# Tuning a nanobody against a YbjN domain protein

The target was a YbjN domain-containing protein from Arcanobacterium.

Target sequence: MAWFKKNKDTLTPSPVTIERVKQVFDNNEWTFDVDEERDNTLLTGFDGRFTVVRLIEESNILTIATYGTGAILPAERFGEALAWANNWNKETVFGTAHPHVDDDNDLIMNVDVSFPLEAGATDEQLERYVGLSVSLNVQAIDKYIEDLQIPQPEQNENE

Starting nanobody, numbered sequentially rather than by an antibody scheme: EVQLVESGGGLVQPGGSLRLSCAASGRTFGLSAMAWFRQAPGQEREFVAGINLLKGKTLYADSVRGRFTNSRDNSKNTLYLQMNSLRAEDTAVYYCAAKGYENTGRMDDPNGLDYWGQGTLVTVSS

This is the structural model for those sequences.
Amino acid sequence: MAWFKKNKDTLTPSPVTIERVKQVFDNNEWTFDVDEERDNTLLTGFDGRFTVVRLIEESNILTIATYGTGAILPAERFGEALAWANNWNKETVFGTAHPHVDDDNDLIMNVDVSFPLEAGATDEQLERYVGLSVSLNVQAIDKYIEDLQIPQPEQNENE
Amino acid sequence: EVQLVESGGGLVQPGGSLRLSCAASGRTFGLSAMAWFRQAPGQEREFVAGINLLKGKTLYADSVRGRFTNSRDNSKNTLYLQMNSLRAEDTAVYYCAAKGYENTGRMDDPNGLDYWGQGTLVTVSS
């Protein structure tokens, strides 16, 4: 009986909190900032891709959004980016790509995913949700850059 | 909270060069732009140069284009201003400024920035 009992709490879904999400980051030695303007929001970057992780507590939805701000196209190419995003979304189970023209008239591809977690999550599930989301969001942006042959900016002392 | 600390100011002869540094610390993942402004005595602060940290785009005031270069060191979270071919009219206190990613203000407008350093004095004199 004792060998069954000790694994139950770690395998039982628990309410998701931003503190548990922070623990995922700490466990992976990922750096982040807590956003001072939006509740339950972490700001981070993976492979230079700005990423926002937010828990919407009213609905218990965890959202991971990665921004393709380093891969800009002219707004005139919106139709091409839209076609790319539609094909990516059709053929990919995870990570939704969205082209956006911002106030500078720059075309940027953003990728996000959301998890409805009202029933909670185990620590292992939460690790998987965050880790897979970040990896696939970055992969989508990298594939977008490759497929549309988007020039990358060069800067002194830039890594 | 973000803190900006400028360094590298000093006295230089016309035609000389100087490199300013701005070290950013605190909650820096959310910064979307950093910029240099300058203020001569009796004048308003004027935009010198800036960089959009998310897009990697740089912007220069016409008065410094071709003479000044922005760059950054990703490992140190530091913005540099390389100032070449300095002139007497470049004499000013130089301020580093930054804004967060949700601030829609322009980086070339002093009212569009959230954070300011204390400034470093540059004097160009023979």

All structures and binding outcomes here were predicted by computation, and none was measured.

## CDR1 and the target's Leu43

The first mutant changed glycine 30 to lysine in CDR1, the nanobody's first binding loop. The glycine had only grazed the target's Asp33, Leu43 and Phe50. Against the starting design, the mutant was predicted to bind far more weakly.

It had no reliable modelled position on the target, so its contacts could not be read. A long side chain may not fit here, or the loop may need glycine's flexibility. Gly30 stayed.

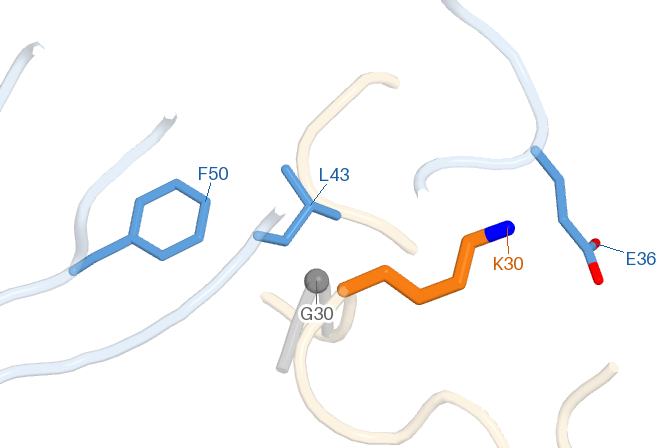
Glycine 30 (gray) to lysine (orange), overlaid on the earlier design's pose, with the target's Glu36, Leu43 and Phe50 in blue. Dashes in these pictures mark polar contacts in a single prediction; some don't hold up in repeat predictions, and the text doesn't count them.

Next door came phenylalanine 29 to leucine. The ring had rested against the target's Thr31, Phe32, Asp33, Leu43, Thr44 and Gly45, while its backbone hydrogen-bonded to Asp33. Predicted binding deteriorated sharply.

Again no dependable arrangement of the complex emerged. Leucine is also hydrophobic, so greasiness alone was apparently not enough, and Phe29 was kept.

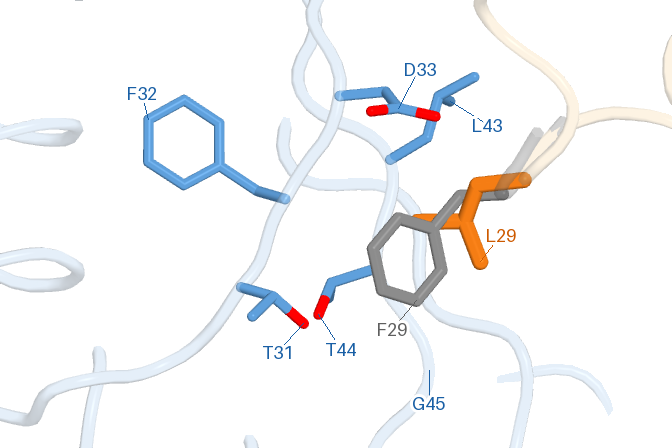
Phenylalanine 29 to leucine, beside target residues Thr31 to Asp33 and Leu43 to Gly45.

## CDR3 and the acidic loop

In CDR3, glutamate 102 was changed to arginine. The glutamate had formed a salt bridge with the target's Arg38, but also sat near the negative charges of Asp35 and Glu37. With arginine present, the nanobody's modelled hold tightened, and this became the best design so far.

Arg102 made a salt bridge to Glu37 and still touched Arg38, now a like charge. Elsewhere, the binder's Lys55 gained contact with the target's Asp106, and its Leu54 let go of Thr69. On this mostly acidic loop, a positive charge probably gained more than it cost.

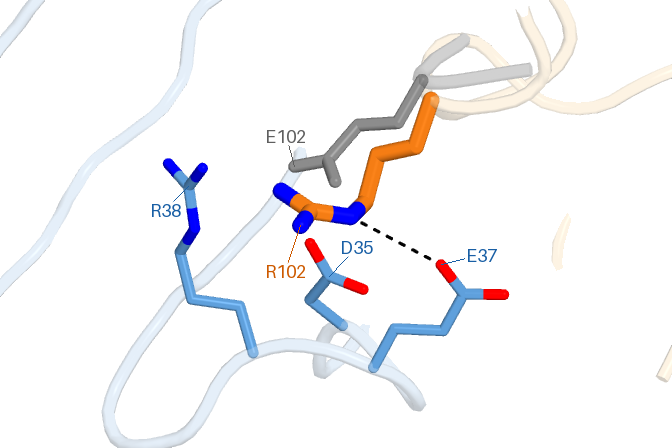
Glutamate 102 to arginine, with the target's Asp35, Glu37 and Arg38.

## CDR1 along Asp33

With Arg102 carried forward, the next mutation was phenylalanine 29 to threonine, replacing the ring that spanned target residues Thr31 to Asp33 and Leu43 to Gly45. This made the nanobody a worse predicted binder, and it was dropped.

Threonine kept the backbone hydrogen bond to Asp33 and added one from its side chain, but no longer reached Thr31, Phe32 or Gly45. In this design, at least, the new bond seemed not to repay the lost surface.

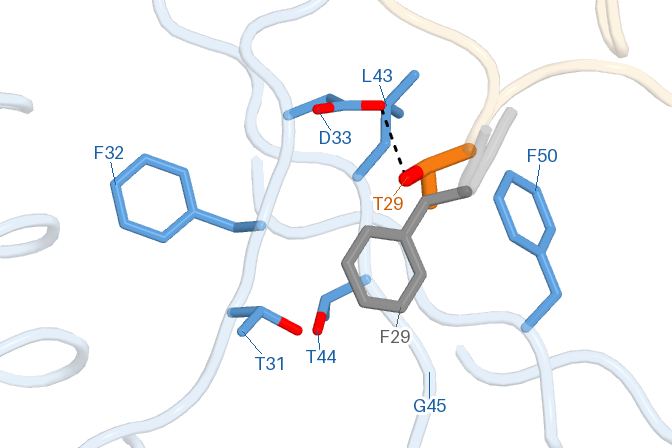
Phenylalanine 29 to threonine, with target residues including Asp33, Leu43 and Thr44.

Threonine 28 to phenylalanine altered a binder residue that met the target through a backbone hydrogen bond to Asp33. The computed effect on binding was roughly neutral, and Thr28 stayed.

The bond survived, as backbone bonds often do when a side chain changes, and the ring found no partner. Elsewhere, the binder's Arg27 lost its links to the target's Val34 and Glu36, while its Leu54 picked up Tyr67.

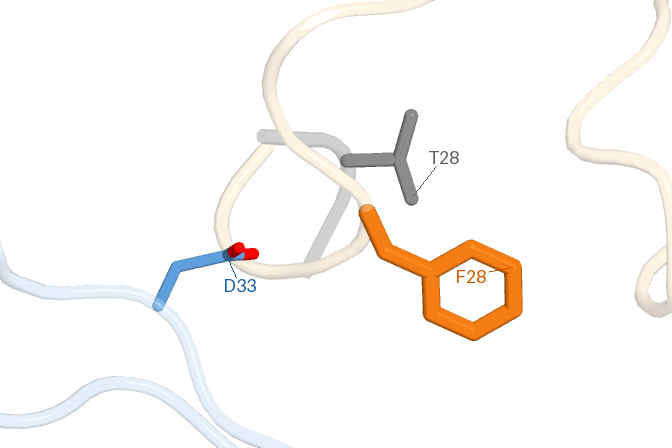
Threonine 28 to phenylalanine, next to the target's Asp33.

Phenylalanine 29 to isoleucine revisited the ring lying across the target's Asp33, Leu43 and their neighbors. Predicted binding held about level with the best design so far, which kept Phe29.

Isoleucine covered most of the same surface, trading Gly45 for Phe50. The binder's Arg102 gained a salt bridge to Asp35, and at the target's Glu36 a hydrogen bond from Tyr115 replaced a salt bridge from Arg27. An aromatic ring thus seemed dispensable, though the contacts did not explain why leucine had fared so differently.

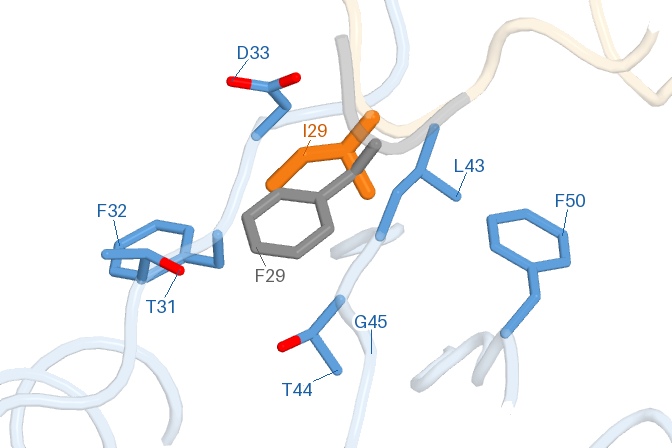
Phenylalanine 29 to isoleucine, with target residues including Phe32, Asp33, Leu43 and Phe50.

## CDR3 near Asp35

Glycine 100 to histidine put a side chain at a CDR3 position that had no consistent contact with the target. Compared with the best design so far, the mutant was predicted to bind more tightly, and His100 was carried forward.

The histidine only brushed the target's Asp35 and Leu43, but nearby Arg102 gained a salt bridge to Asp35. The benefit may have been indirect, perhaps through a steadier loop, since histidine's own contacts explained little.

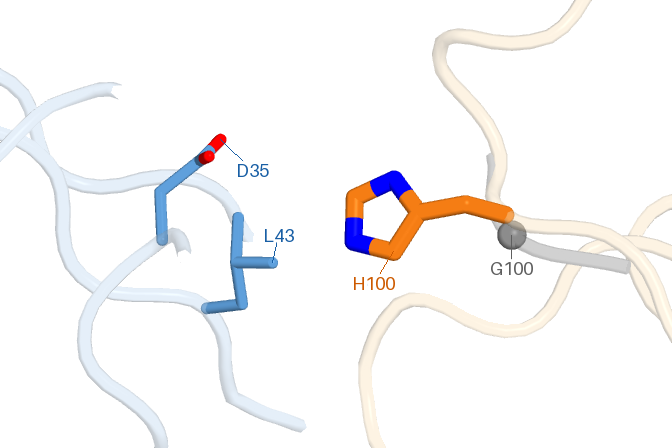
Glycine 100 to histidine, with the target's Asp35 and Leu43.

## CDR2 around Phe50 and Gly70

In CDR2, leucine 54 was changed to histidine. The leucine had nestled against the target's Phe50 and Tyr67, with a hydrogen bond between its backbone and that of Gly70. Binding deteriorated in the prediction, so Leu54 remained.

Histidine preserved the backbone bond and the Phe50 contact but lost Tyr67. This aromatic patch probably suited a nonpolar side chain better than a polar ring.

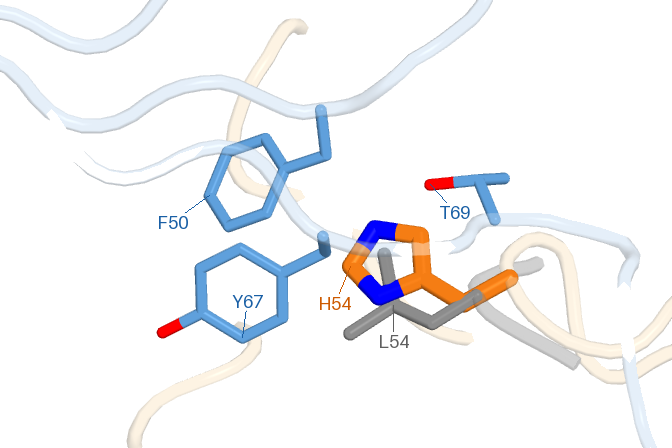
Leucine 54 to histidine, with the target's Phe50, Tyr67 and Thr69.

Further along the loop came glycine 56 to leucine. The glycine had made only glancing contact with the target's Gly70 and Pro153. With leucine in place, the predicted grip tightened, and Leu56 joined His100 and Arg102 in the best design so far.

The new side chain lay against Thr69, Gly70 and Pro153. It probably helped by burying target surface that glycine could not cover.

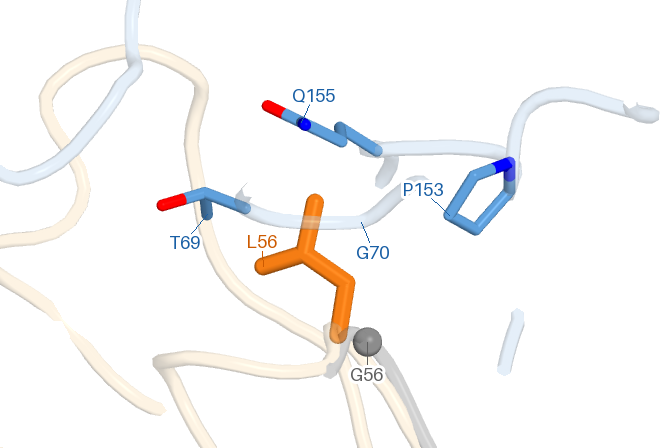
Glycine 56 to leucine, with the target's Thr69, Gly70, Pro153 and Gln155.

## CDR1 and CDR3 from Asp33 to Arg38

Arginine 27 to tyrosine replaced a CDR1 residue that leaned on the target's Asp33 and hydrogen-bonded to the backbone of Val34. The mutation left the nanobody's expected binding about the same and was not adopted.

Tyrosine still touched Asp33 and hydrogen-bonded to Asp35 and the backbone of Glu36. The binder's Phe29, Gly30 and His100 also gained contacts, but Arg102 lost its salt bridges to Asp35 and Glu37. The gains and losses may have cancelled.

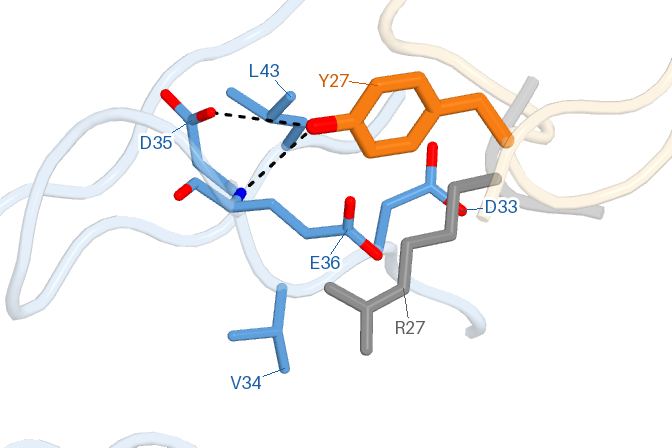
Arginine 27 to tyrosine, with target residues Asp33 to Glu36 and Leu43.

Glycine 30 to aspartate introduced a negative charge where the binder had skimmed the target's Asp33, Leu43 and Phe50. The computed effect on binding was strongly unfavorable, and glycine was retained.

As with lysine, the nanobody could not be placed on the target with confidence. Since opposite charges fared alike, the likelier problem was limited room or a backbone shape that needs glycine.

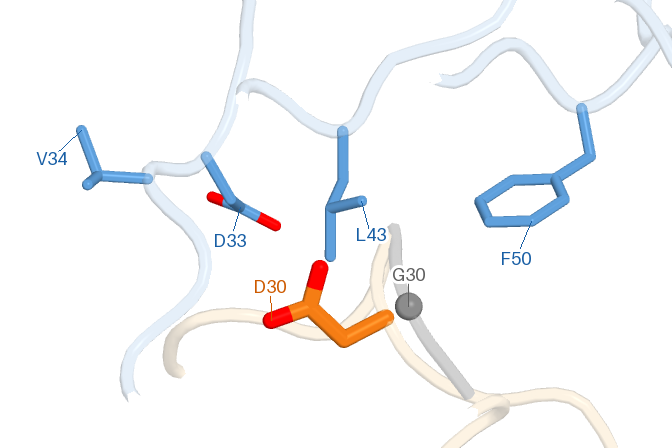
Glycine 30 to aspartate, overlaid on the earlier design's pose, with the target's Asp33, Val34, Leu43 and Phe50.

Arginine 27 to histidine put a compact ring in place of the long side chain that met the target's Asp33 and Val34. Modelled binding held roughly steady, and Arg27 stayed.

Histidine touched Asp33 and Glu36 without the hydrogen bond to Val34, and the binder's Glu1 came close to the like-charged Glu36. Together with the tyrosine mutant, this suggested that position 27 did not need a positive charge, despite its acidic surroundings.

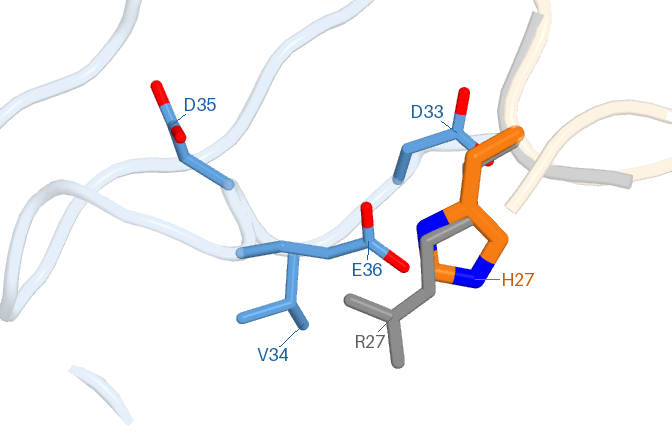
Arginine 27 to histidine, with the target's Asp33, Val34, Asp35 and Glu36.

Phenylalanine 29 to valine shrank the side chain covering target residues Thr31 to Asp33 and Leu43 to Gly45. This mutant and the best design so far were predicted to bind about equally, so Phe29 was kept.

Valine retained the backbone hydrogen bond but touched only Asp33, Leu43 and Thr44, while the binder's Arg102 settled against Asp35 and Arg38. Like isoleucine and unlike leucine, valine branches right next to the backbone. That shape favors an extended chain and may have helped preserve the bond to Asp33.

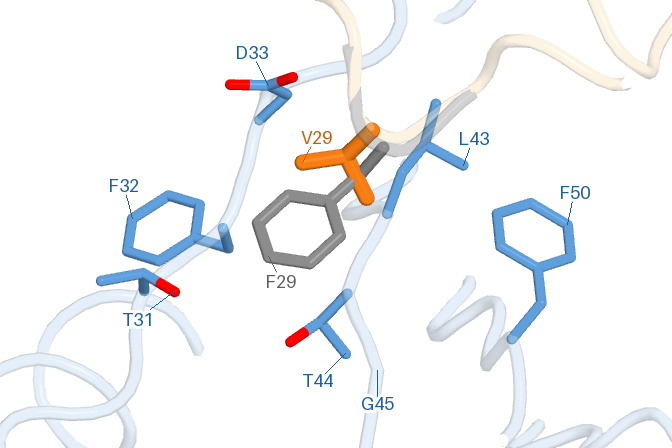
Phenylalanine 29 to valine, with target residues including Asp33, Leu43 and Thr44.

In CDR3, arginine 102 to glutamine neutralized the residue that formed salt bridges with the target's Asp35 and Glu37. Predicted binding declined, and Arg102 remained.

Glutamine touched only Arg38. The binder's His100 and Tyr101 gained hydrogen bonds to Asp35 and Arg38, respectively, while Arg27 lost its bond to Val34. Arginine had now outperformed both an acidic and a neutral residue, pointing to its charge as the likely advantage.

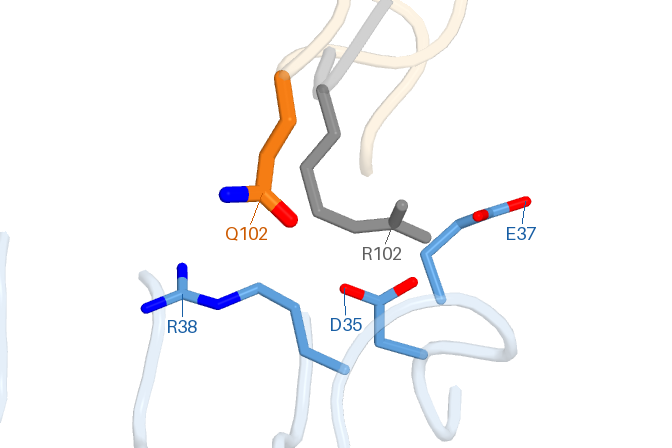
Arginine 102 to glutamine, with the target's Asp35, Glu37 and Arg38.

## CDR2, Pro153 and the aspartate cluster

Leucine 56 to serine placed a small polar residue where the binder had rested on the target's Thr69, Gly70 and Pro153. With serine there, the computed hold loosened, and Leu56 was kept.

Serine reached only Pro153, and the backbone hydrogen bond between the binder's Leu54 and the target's Gly70 disappeared. With both glycine and serine behind leucine, this position seemed to reward nonpolar bulk.

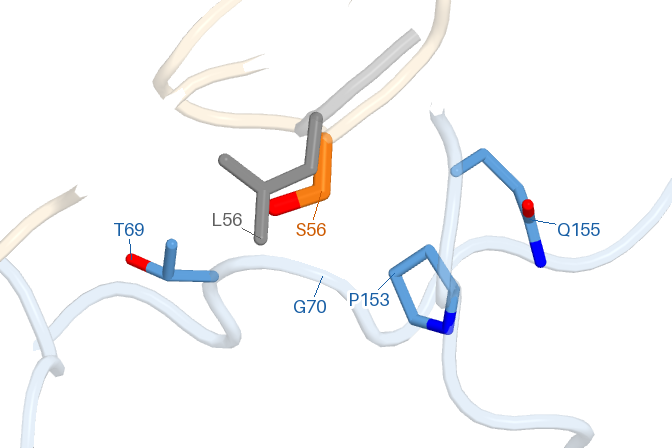
Leucine 56 to serine, with the target's Thr69, Gly70, Pro153 and Gln155.

Next came lysine 55 to serine. This binder lysine had lain along the target's Ile72 and formed salt bridges with Asp102, Asp104 and Asp106. The mutation made the nanobody a far worse predicted binder and was discarded.

Serine still touched Ile72, but the salt bridges were gone. The binder's Asn52 gained a hydrogen bond to Asp104, and its Leu56 lost Thr69. Clustered aspartates concentrate negative charge, and a neutral hydrogen bond was probably a poor substitute for lysine's positive tip.

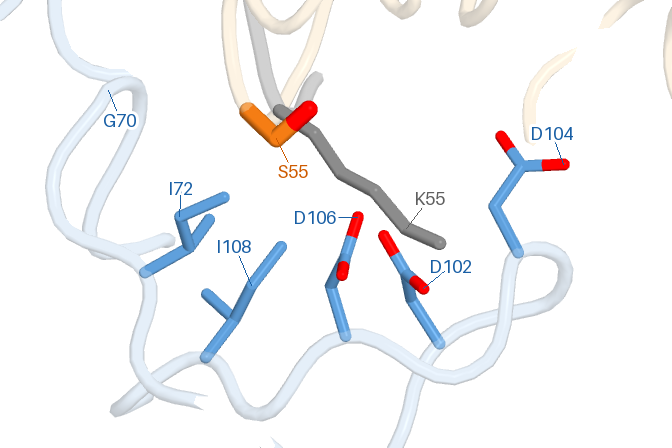
Lysine 55 to serine, with target residues including Ile72, Asp102, Asp104 and Asp106.

## CDR1 and CDR2 on the target's strands

Phenylalanine 29 to threonine was then tried with His100 and Leu56 present. The ring still covered the target's Thr31 to Asp33 and Leu43 to Gly45. The predicted effect on binding was about neutral, and Phe29 stayed.

Threonine made the same contacts as before, with Asp33, Leu43 and Thr44, so these could not explain the different outcome. The binder's Arg102 did gain contact with Asp35. Better support from the other loops may have made the ring matter less, a reminder that a mutation's effect can depend on the design around it.

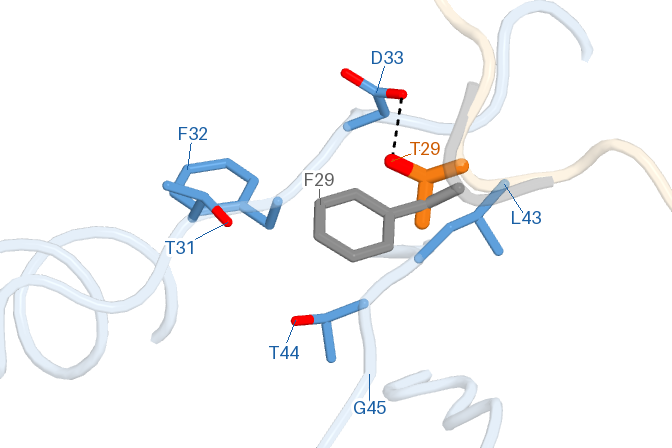
Phenylalanine 29 to threonine, beside target residues Thr31 to Asp33 and Leu43 to Gly45.

Leucine 54 to serine shortened the CDR2 side chain that sat against the target's Phe50 and Tyr67. Modelled binding worsened greatly, and Leu54 was retained.

Only the backbone hydrogen bond to Gly70 survived. Histidine had lost Tyr67, whereas serine lost Phe50 as well and paid a larger penalty. That trend suggested that covering these rings was the leucine's main contribution.

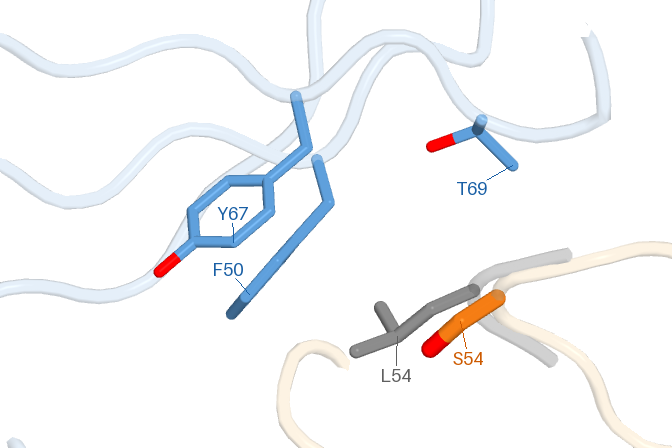
Leucine 54 to serine, with the target's Phe50, Tyr67 and Thr69.

## The whole interface

The best design overall combined glutamate 102 to arginine, glycine 100 to histidine and glycine 56 to leucine. It was predicted to bind far better than the starting nanobody, with a confidently modelled interface.

Final sequence: EVQLVESGGGLVQPGGSLRLSCAASGRTFGLSAMAWFRQAPGQEREFVAGINLLKLKTLYADSVRGRFTNSRDNSKNTLYLQMNSLRAEDTAVYYCAAKHYRNTGRMDDPNGLDYWGQGTLVTVSS

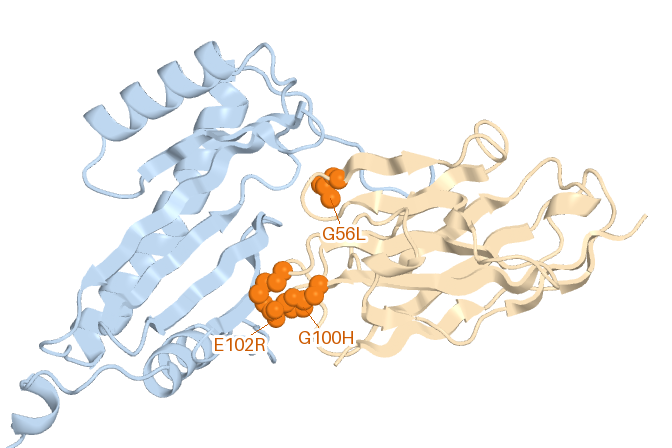
The final complex, with the target in pale blue, the nanobody in pale orange and the side chains that differ from the start as orange spheres.

The predictions favored positive charge where it paired directly with the target's acidic groups: the binder's Lys55 at Asp102, Asp104 and Asp106, and its Arg102 at Asp35 and Glu37. They also favored nonpolar bulk in CDR2, with Leu54 on the target's Phe50 and Tyr67, and Leu56 on Thr69, Gly70 and Pro153. Histidine was preferred to glycine at binder position 100, although it had no firm contact in the final complex. The binder's Lys57, Tyr101 and Arg106 also met the target but were never varied.

In CDR1, backbone hydrogen bonds from positions 28 and 29 to the target's Asp33 were a recurring feature, and positions 27 and 28 tolerated the substitutions tried. Nothing beat phenylalanine at 29, though isoleucine and valine roughly matched it, as did threonine in the most developed design.

The predictions argued against leucine at binder position 29, a charged side chain in place of Gly30, polar replacements for Leu54 or Leu56, and removing the positive charge from 55 or 102.